# Mutating a minibinder against an SmtB homolog

The target is the transcriptional repressor SmtB homolog from Succinivibrionaceae.

Target sequence: MSESKVCSSEEIIEIKKLMHSNDDLVLASAFFKSFSDPTRLTIVNALYVHGALCVSDLCEILNMSKSAVSHQLSKLRRYNLVKIRNEGRRVFYALSDSHVKQVFAMTMSHIKEEDCD

Starting binder sequence: SMLDEFLINAQQFRETLEAKYLKEAKKLAKKLMKANPNDEEIWLFLAFNLRLLIGTYEANRERAAAASYGYYLEAKVLYKKAPKRVYEFMAARQ

Computed backbone of the complex, before any changes:
């Protein structure tokens, strides 16, 4: 059952021209899905607070095994939420860029400040 | 794993712009596609990461080695297949 639209045909054409491609939206969906797990969010939170941490640091923070933490880090790397930083022979993980940090921060702000002024 | 090896080479190309890393990354992407024809997660993963590789080359075209151009073209061909395959998986779920 179609309802009459409010936008003119010309406005619909312009909206479609300005929208991001479906290909890009599928990729954006995959990026957000990477945030969908509480364990992965805990890792992101730790990296947000400190900047860079090794697997052993994360194991201690999360009280998890090295294999379990490495598995979660692999999932976060797949969609570029975290990156590897090599400092000498040590391997550290960090949030990939400022955009990842901003998305996390805004999400937390939204949840905590539902009535912020 | 082959997936981890791909990610290593993709990150190395993003950081160094050396042709060998792009060559290896696109080679591994092709192998992953062939080995996992029905794995939606692998195809979505490849679509995402191939787009990042392509974008990296395009943003750094002036500094990328001439040897990288051919590998970049191959990566674009592979990228065009990945989103189409992902849409096929999404359609099949309905």
């Amino acid at each position: 059952m179609s309802e009459s639209k409010v936008c003119s045909s010309e406005e619909i054409i312009e909206i479609k021209k300005l929208m991001h491609s479906n290909d890009d939206l599928v990729l954006a969906s995959a990026f957000f899905k990477s945030f969908s797990d509480p364990t992965r969010l805990t890792i992101v939170n730790a990296l947000y607070v400190h900047g860079a941490l090794c697997v052993s640091d994360l194991c201690e923070i999360l009280n998890m095994s090295k294999s379990a933490v490495s598995h979660q880090l692999s999932k976060l790397r797949r969609y570029n939420l975290v990156k590897i930083r090599n400092e000498g022979r040590r391997v550290f993980y960090a949030l990939s860029d400022s955009h990842v940090k901003q998305v996390f921060a805004m999400t937390m702000s939204h949840i905590k400040e539902e009535d912020c002024d | 794993s082959m997936l981890d090896e791909f990610l290593i080479n993709a990150q190395q190309f993003r950081e160094t712009l050396e042709a060998k890393y792009l060559k290896e990354a696109k080679k591994l992407a092709k192998k992953l596609m062939k080995a996992n024809p029905n794995d939606e997660e692998i195809w979505l993963f490849l679509a995402f990461n191939l787009r990042l590789l392509i974008g990296t080359y395009e943003a750094n075209r002036e500094r990328a080695a001439a040897a990288s151009y051919g590998y970049y073209l191959e990566a674009k061909v592979l990228y065009k297949k990945a989103p189409k395959r992902v849409y096929e998986f999404m359609a099949a779920r309905q």

All structures and binding effects described here are model predictions, and none is an experimental measurement.

## Phe45 to Val

Mutating Phe45 to Val, in helix 3 of the binder, makes predicted binding much stronger than that of the starting design. The phenylalanine lies against target Arg78, whereas the valine meets both Arg78 and Tyr79 of the target. In helix 1, binder Gln11 now rests against target Lys83, and binder Glu15 forms a salt bridge with that lysine. The bulky ring may hold the binder slightly off this surface, with a compact hydrophobic side chain letting both helices settle. This mutant becomes the reference.

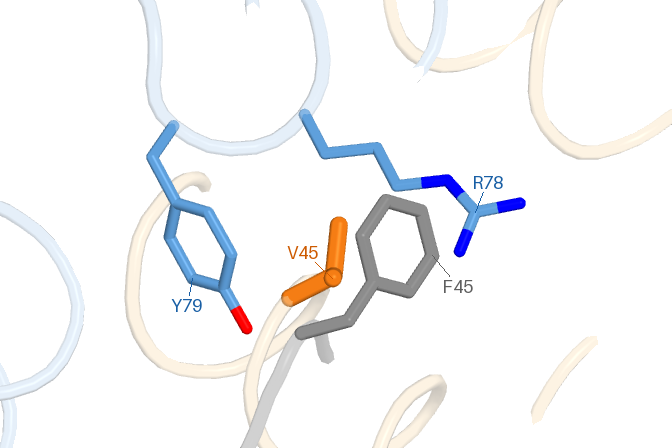
Binder Phe45 to Val, with the old side chain in gray, the new one in orange, and target Arg78 and Tyr79 in blue. Dashes in these pictures mark polar contacts in a single prediction; the text goes by what most predictions agree on, which may be fewer bonds.

## Ile8 to Asp

Ile8 to Asp, in binder helix 1, is predicted to be neutral. The isoleucine only grazes target Arg77, while the aspartate forms a salt bridge with it. Charged groups must shed some water to pair up, a cost that may cancel the attraction here. The reference keeps Ile8.

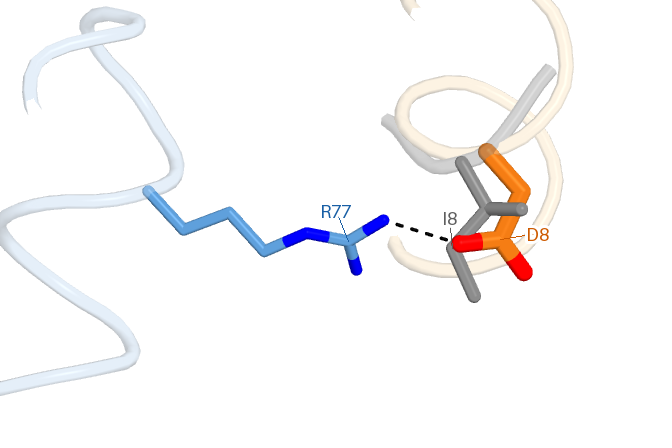
Binder Ile8 to Asp, shown with target Arg77.

## Pro83 to Met

The modelled interface improves with Pro83 to Met, in binder helix 4. Proline makes only marginal contact with target Asp23, but methionine lies against target Asp23, Val26 and Leu27. Binder Met90 also gains contact with Val26. A long, flexible, nonpolar side chain seems suited to covering the hydrophobic patch on this target helix, which proline does not reach. The mutation is carried forward, so the reference now has Val45 and Met83.

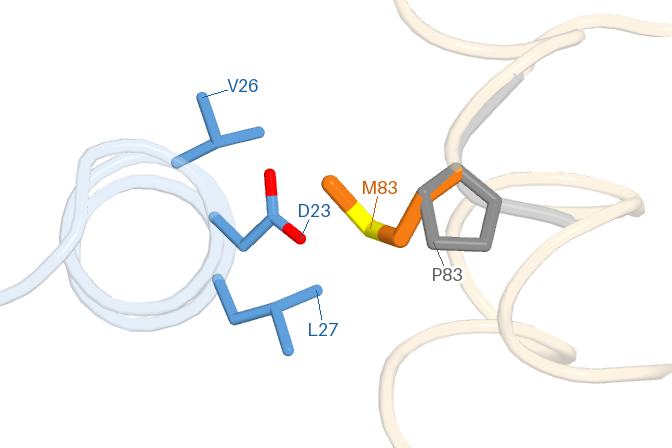
Binder Pro83 to Met, with target Asp23, Val26 and Leu27.

## Glu41 to Asp

Predicted binding is essentially unchanged by Glu41 to Asp, in binder helix 3. The glutamate rests against target Tyr79 and hydrogen-bonds to it. Aspartate keeps the charge but is a methylene shorter, and it only brushes the tyrosine. The lost hydrogen bond appears to be worth little, and the reference retains Glu41.

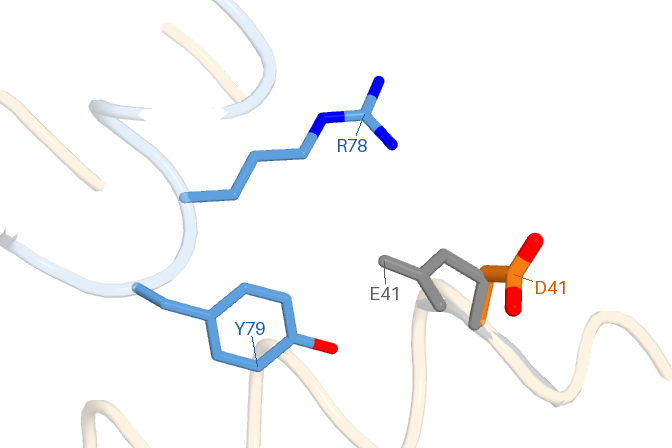
Binder Glu41 to Asp, with target Arg78 and Tyr79.

## Arg51 to Lys

With Arg51 to Lys in helix 3, the binder is about as likely to bind as the reference, by the model. Both side chains form a salt bridge with target Asp24 and lie against target Leu27. A positive charge on a long aliphatic stem seems to serve equally well in either form. Arg51 stays.

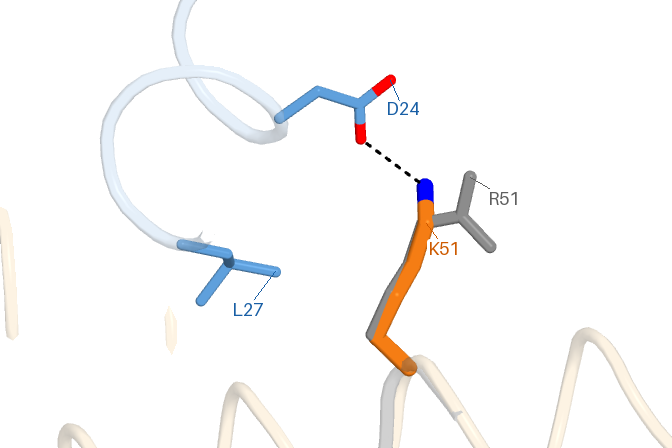
Binder Arg51 to Lys, alongside target Asp24 and Leu27.

## Met83 to Gln

Met83 to Gln, in binder helix 4, is predicted to be deleterious. Glutamine stays against target Asp23 and adds a hydrogen bond to it, but gives up the methionine's contacts with target Val26 and Leu27. Binder Tyr79 also loses touch with Leu27, and binder Tyr87 with Val26. Since glutamine and methionine are similar in length, this suggests that nonpolar character matters as well as reach. The reference keeps Met83.

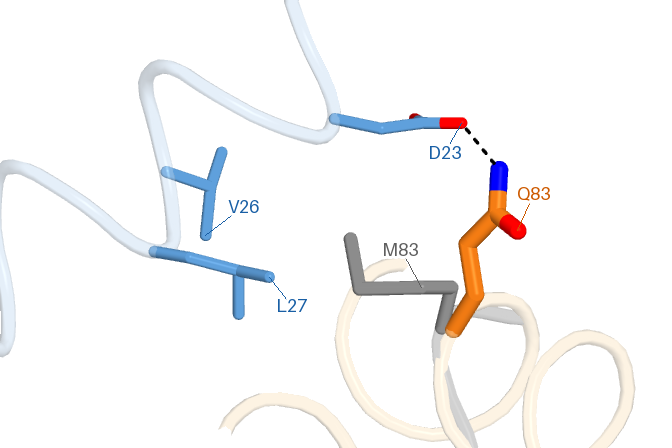
Binder Met83 to Gln, with target Asp23, Val26 and Leu27.

## Arg14 to His

The modelled interface is no better or worse for Arg14 to His, in binder helix 1. Arginine hydrogen-bonds to Asn80, in a target loop, while the shorter histidine has no persistent contact with the target. That bond therefore looks dispensable. The mutation is not carried forward.

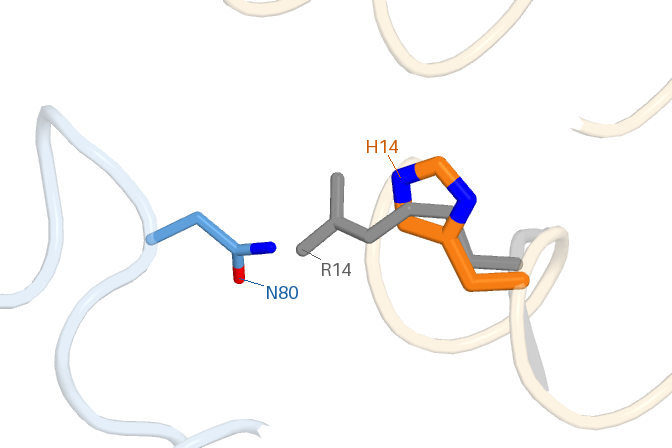
Binder Arg14 to His, shown with target Asn80.

## Ala47 to Leu

Predicted binding is weaker with Ala47 to Leu, in binder helix 3. The leucine sits against target Leu27, which alanine scarcely reaches. However, binder Met83 loses its contacts with target Val26 and Leu27, and binder Tyr79 also comes away from Leu27. The larger side chain probably crowds a space that helix 4 already fills, so its own contact comes at its neighbours' expense. The reference keeps Ala47.

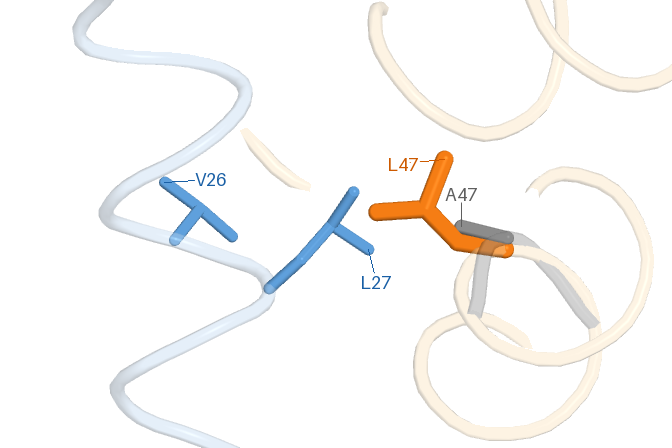
Binder Ala47 to Leu, with target Val26 and Leu27.

## Tyr79 to Leu

Mutating the binder's own Tyr79 to Leu, in helix 4, is neutral by the model. The tyrosine lies against target Leu27, and the leucine makes no lasting contact with the target. As this loss is tolerated alone, the weaker predicted binding of the Gln83 and Leu47 mutants more plausibly reflects their other shared loss, the methionine's coverage of Val26 and Leu27. Binder Tyr79 is retained.

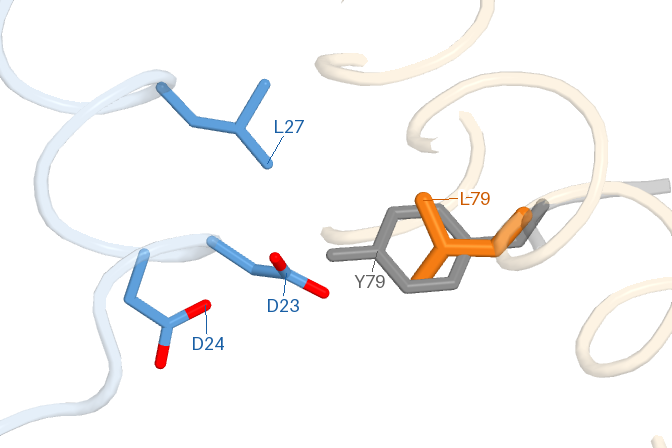
Binder Tyr79 to Leu, with target Asp23, Asp24 and Leu27.

## Leu44 to Lys

Leu44 to Lys, in binder helix 3, leaves predicted binding about the same. Leucine rests on target Ala30 and Tyr79, whereas lysine only skims target Leu27 and Tyr79. Trading hydrophobic packing for a charge might be expected to cost something, and the contacts do not explain why it is tolerated. The reference is unchanged.

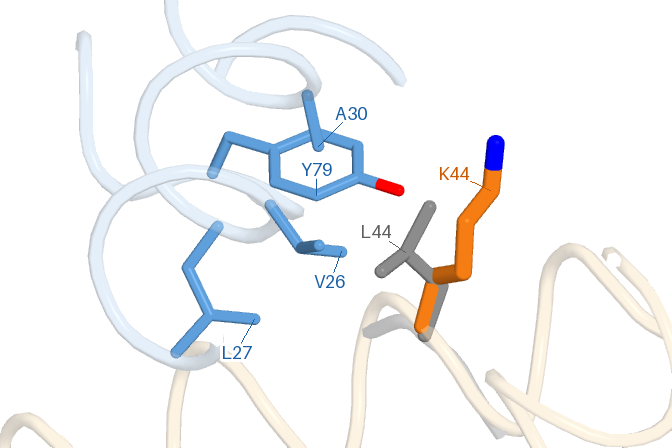
Binder Leu44 to Lys, with target Val26, Leu27, Ala30 and Tyr79.

## Ile8 to Arg

By the model, Ile8 to Arg in helix 1 makes the binder neither more nor less likely to bind. In the current reference, the isoleucine lightly touches target Arg77 and Ile84; the arginine is just as loosely placed against target Arg77 and Asn86. With hydrophobic, acidic and basic residues all faring alike, position 8 appears peripheral. Ile8 stays.

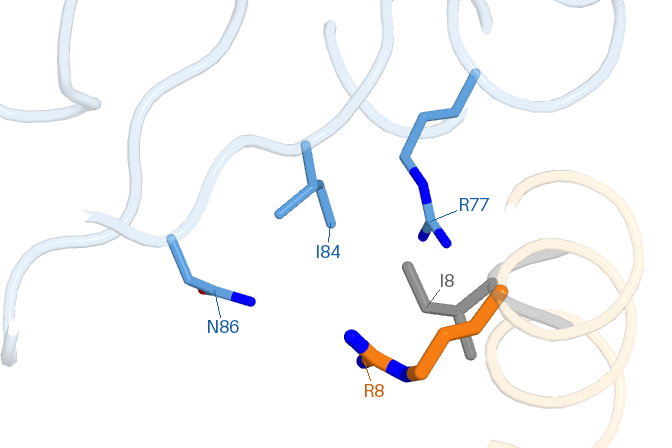
Binder Ile8 to Arg, with target Arg77, Ile84 and Asn86.

## Glu15 to Asp

Glu15 to Asp, in binder helix 1, is predicted to be neutral. The shorter acid loses the salt bridge to target Lys83 and finds no other stable partner on the target. This bridge appears with Phe45 to Val, but its painless removal suggests that it is not the main source of that gain. The reference retains Glu15.

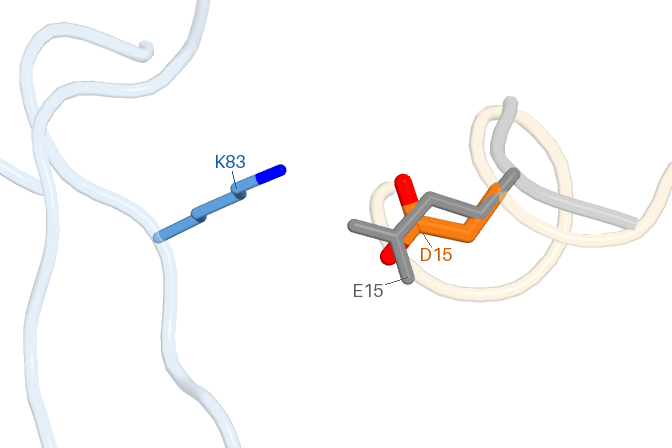
Binder Glu15 to Asp, shown with target Lys83.

## Arg14 to Ser

Predicted binding holds level with Arg14 to Ser, in binder helix 1. The small serine has no consistent contact with the target, so the hydrogen bond to target Asn80 is gone. The salt bridge between binder Glu15 and target Lys83 disappears too, which suggests that these polar links can be spared together as well as separately. Arg14 remains in the reference.

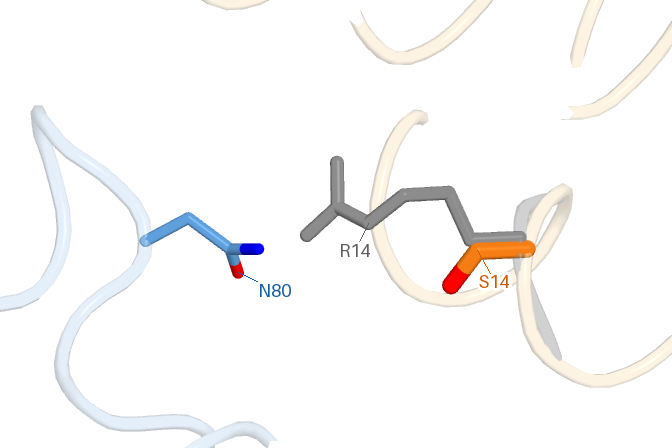
Binder Arg14 to Ser, shown with target Asn80.

## Leu44 to Val

The modelled interface neither improves nor deteriorates with Leu44 to Val, in binder helix 3. Valine maintains the contact with target Tyr79 but no longer reaches target Ala30. Taken with the lysine mutant, this implies that covering Ala30 from this position adds little. The reference keeps Leu44.

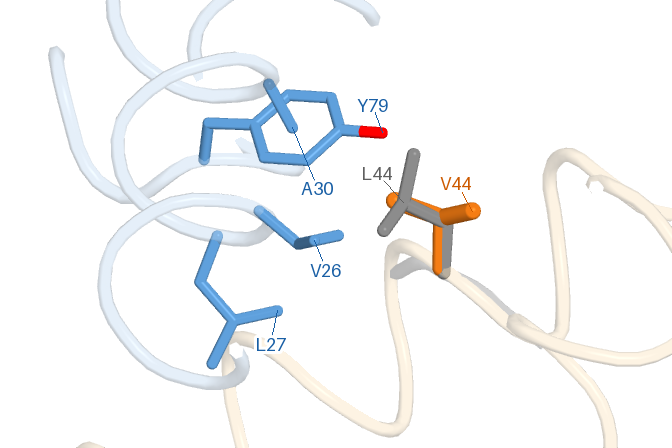
Binder Leu44 to Val, with target Val26, Leu27, Ala30 and Tyr79.

## Tyr87 to Leu

Tyr87 to Leu, in binder helix 4, has no appreciable effect on predicted binding. The tyrosine hydrogen-bonds to target Asn22 and to both the side chain and backbone of target Asp23, and it leans on Asp23 and Val26. A leucine side chain cannot form those bonds, and here it only grazes the same residues. The contacts leave it unclear why so large a loss is tolerated. The mutation is not kept.

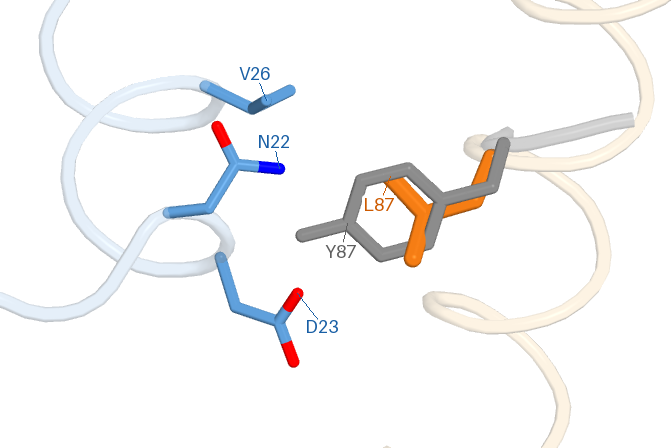
Binder Tyr87 to Leu, with target Asn22, Asp23 and Val26.

## Tyr87 to Ile

Binder Tyr87 to Ile is predicted to be neutral. As with leucine, the tyrosine's hydrogen bonds and packing give way to glancing contacts with target Asn22, Asp23 and Val26. One possibility that fits both mutants is that water satisfies these polar target groups about as well as the tyrosine hydroxyl does. Tyr87 stays in the reference.

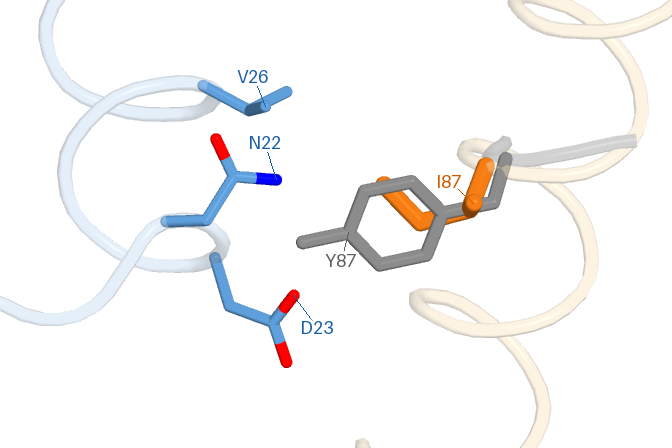
Binder Tyr87 to Ile, with target Asn22, Asp23 and Val26.

## Asp4 to Leu

The modelled interface deteriorates with Asp4 to Leu, in binder helix 1. Aspartate forms a salt bridge with target Arg77, while the uncharged leucine hardly touches it. Loss of the charge pair is the likeliest cause, although placing a hydrophobic group in polar surroundings may contribute. The reference keeps Asp4.

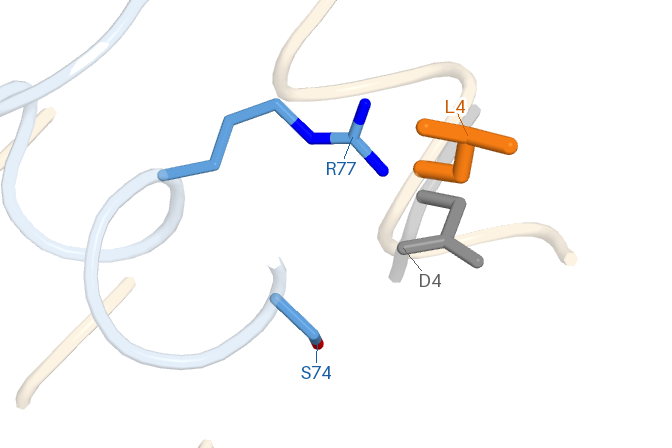
Binder Asp4 to Leu, with target Ser74 and Arg77.

## Asn49 to Gln

With Asn49 to Gln, in binder helix 3, predicted binding is about equal to that of the reference. Either amide hydrogen-bonds to the backbone of target Arg78, so the site apparently accommodates the extra methylene without profiting from it. Asn49 is retained.

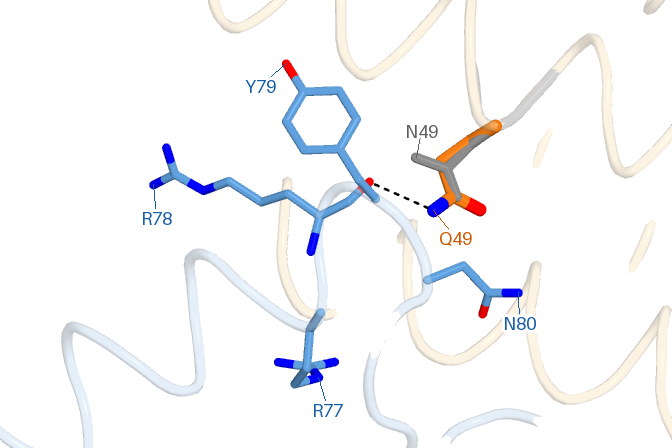
Binder Asn49 to Gln, with target Arg77, Arg78, Tyr79 and Asn80.

## Phe45 to Val with Pro83 to Met

The best design overall carries Phe45 to Val and Pro83 to Met. Its predicted binding is much stronger than that of the starting design, and its interface is modelled with confidence.

Final binder sequence: SMLDEFLINAQQFRETLEAKYLKEAKKLAKKLMKANPNDEEIWLVLAFNLRLLIGTYEANRERAAAASYGYYLEAKVLYKKAMKRVYEFMAARQ

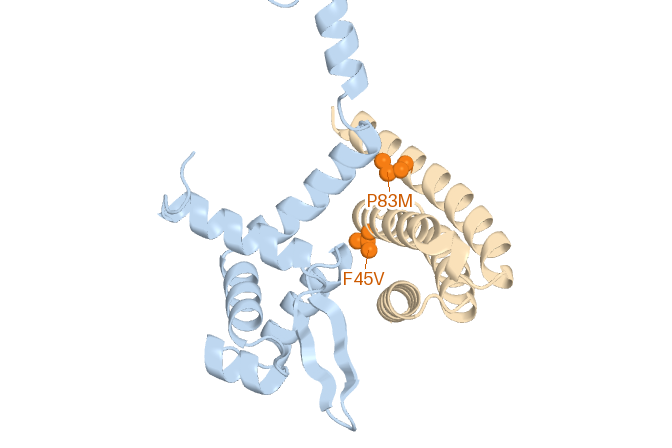
The whole final complex, with the target in pale blue, the binder in pale orange, and binder Val45 and Met83 as orange spheres.

## What the predictions favor against this target

The predictions favor compact valine over bulky phenylalanine at binder position 45, against target Arg78 and Tyr79. At position 83 they favor a long nonpolar side chain that covers target Val26 and Leu27, with methionine ahead of both proline and glutamine. They also favor keeping position 47 small, apparently to leave that methionine room, and keeping an acid at position 4 opposite target Arg77.

Other binder residues line the modelled interface but are never mutated, so their importance is untested. Phe48 lies against target Leu27, Phe31 and Tyr79, and Leu3 and Leu7 meet target Arg78. Gln11 hydrogen-bonds to the backbone of target Ile84, Leu52 rests on target Asn80, and Met90 touches target Val26.

Binder positions 8, 14, 15, 41, 44, 79 and 87 tolerate the individual mutations tried, even when hydrogen bonds or salt bridges are lost. Positions 49 and 51 accept conservative replacements that preserve their contacts, an amide for the backbone of target Arg78 and a positive charge for target Asp24.

By the model, the things to avoid are bulk at binder positions 45 and 47, trading the nonpolar coverage at position 83 for a hydrogen bond, and replacing the acid at position 4 with a hydrophobic residue.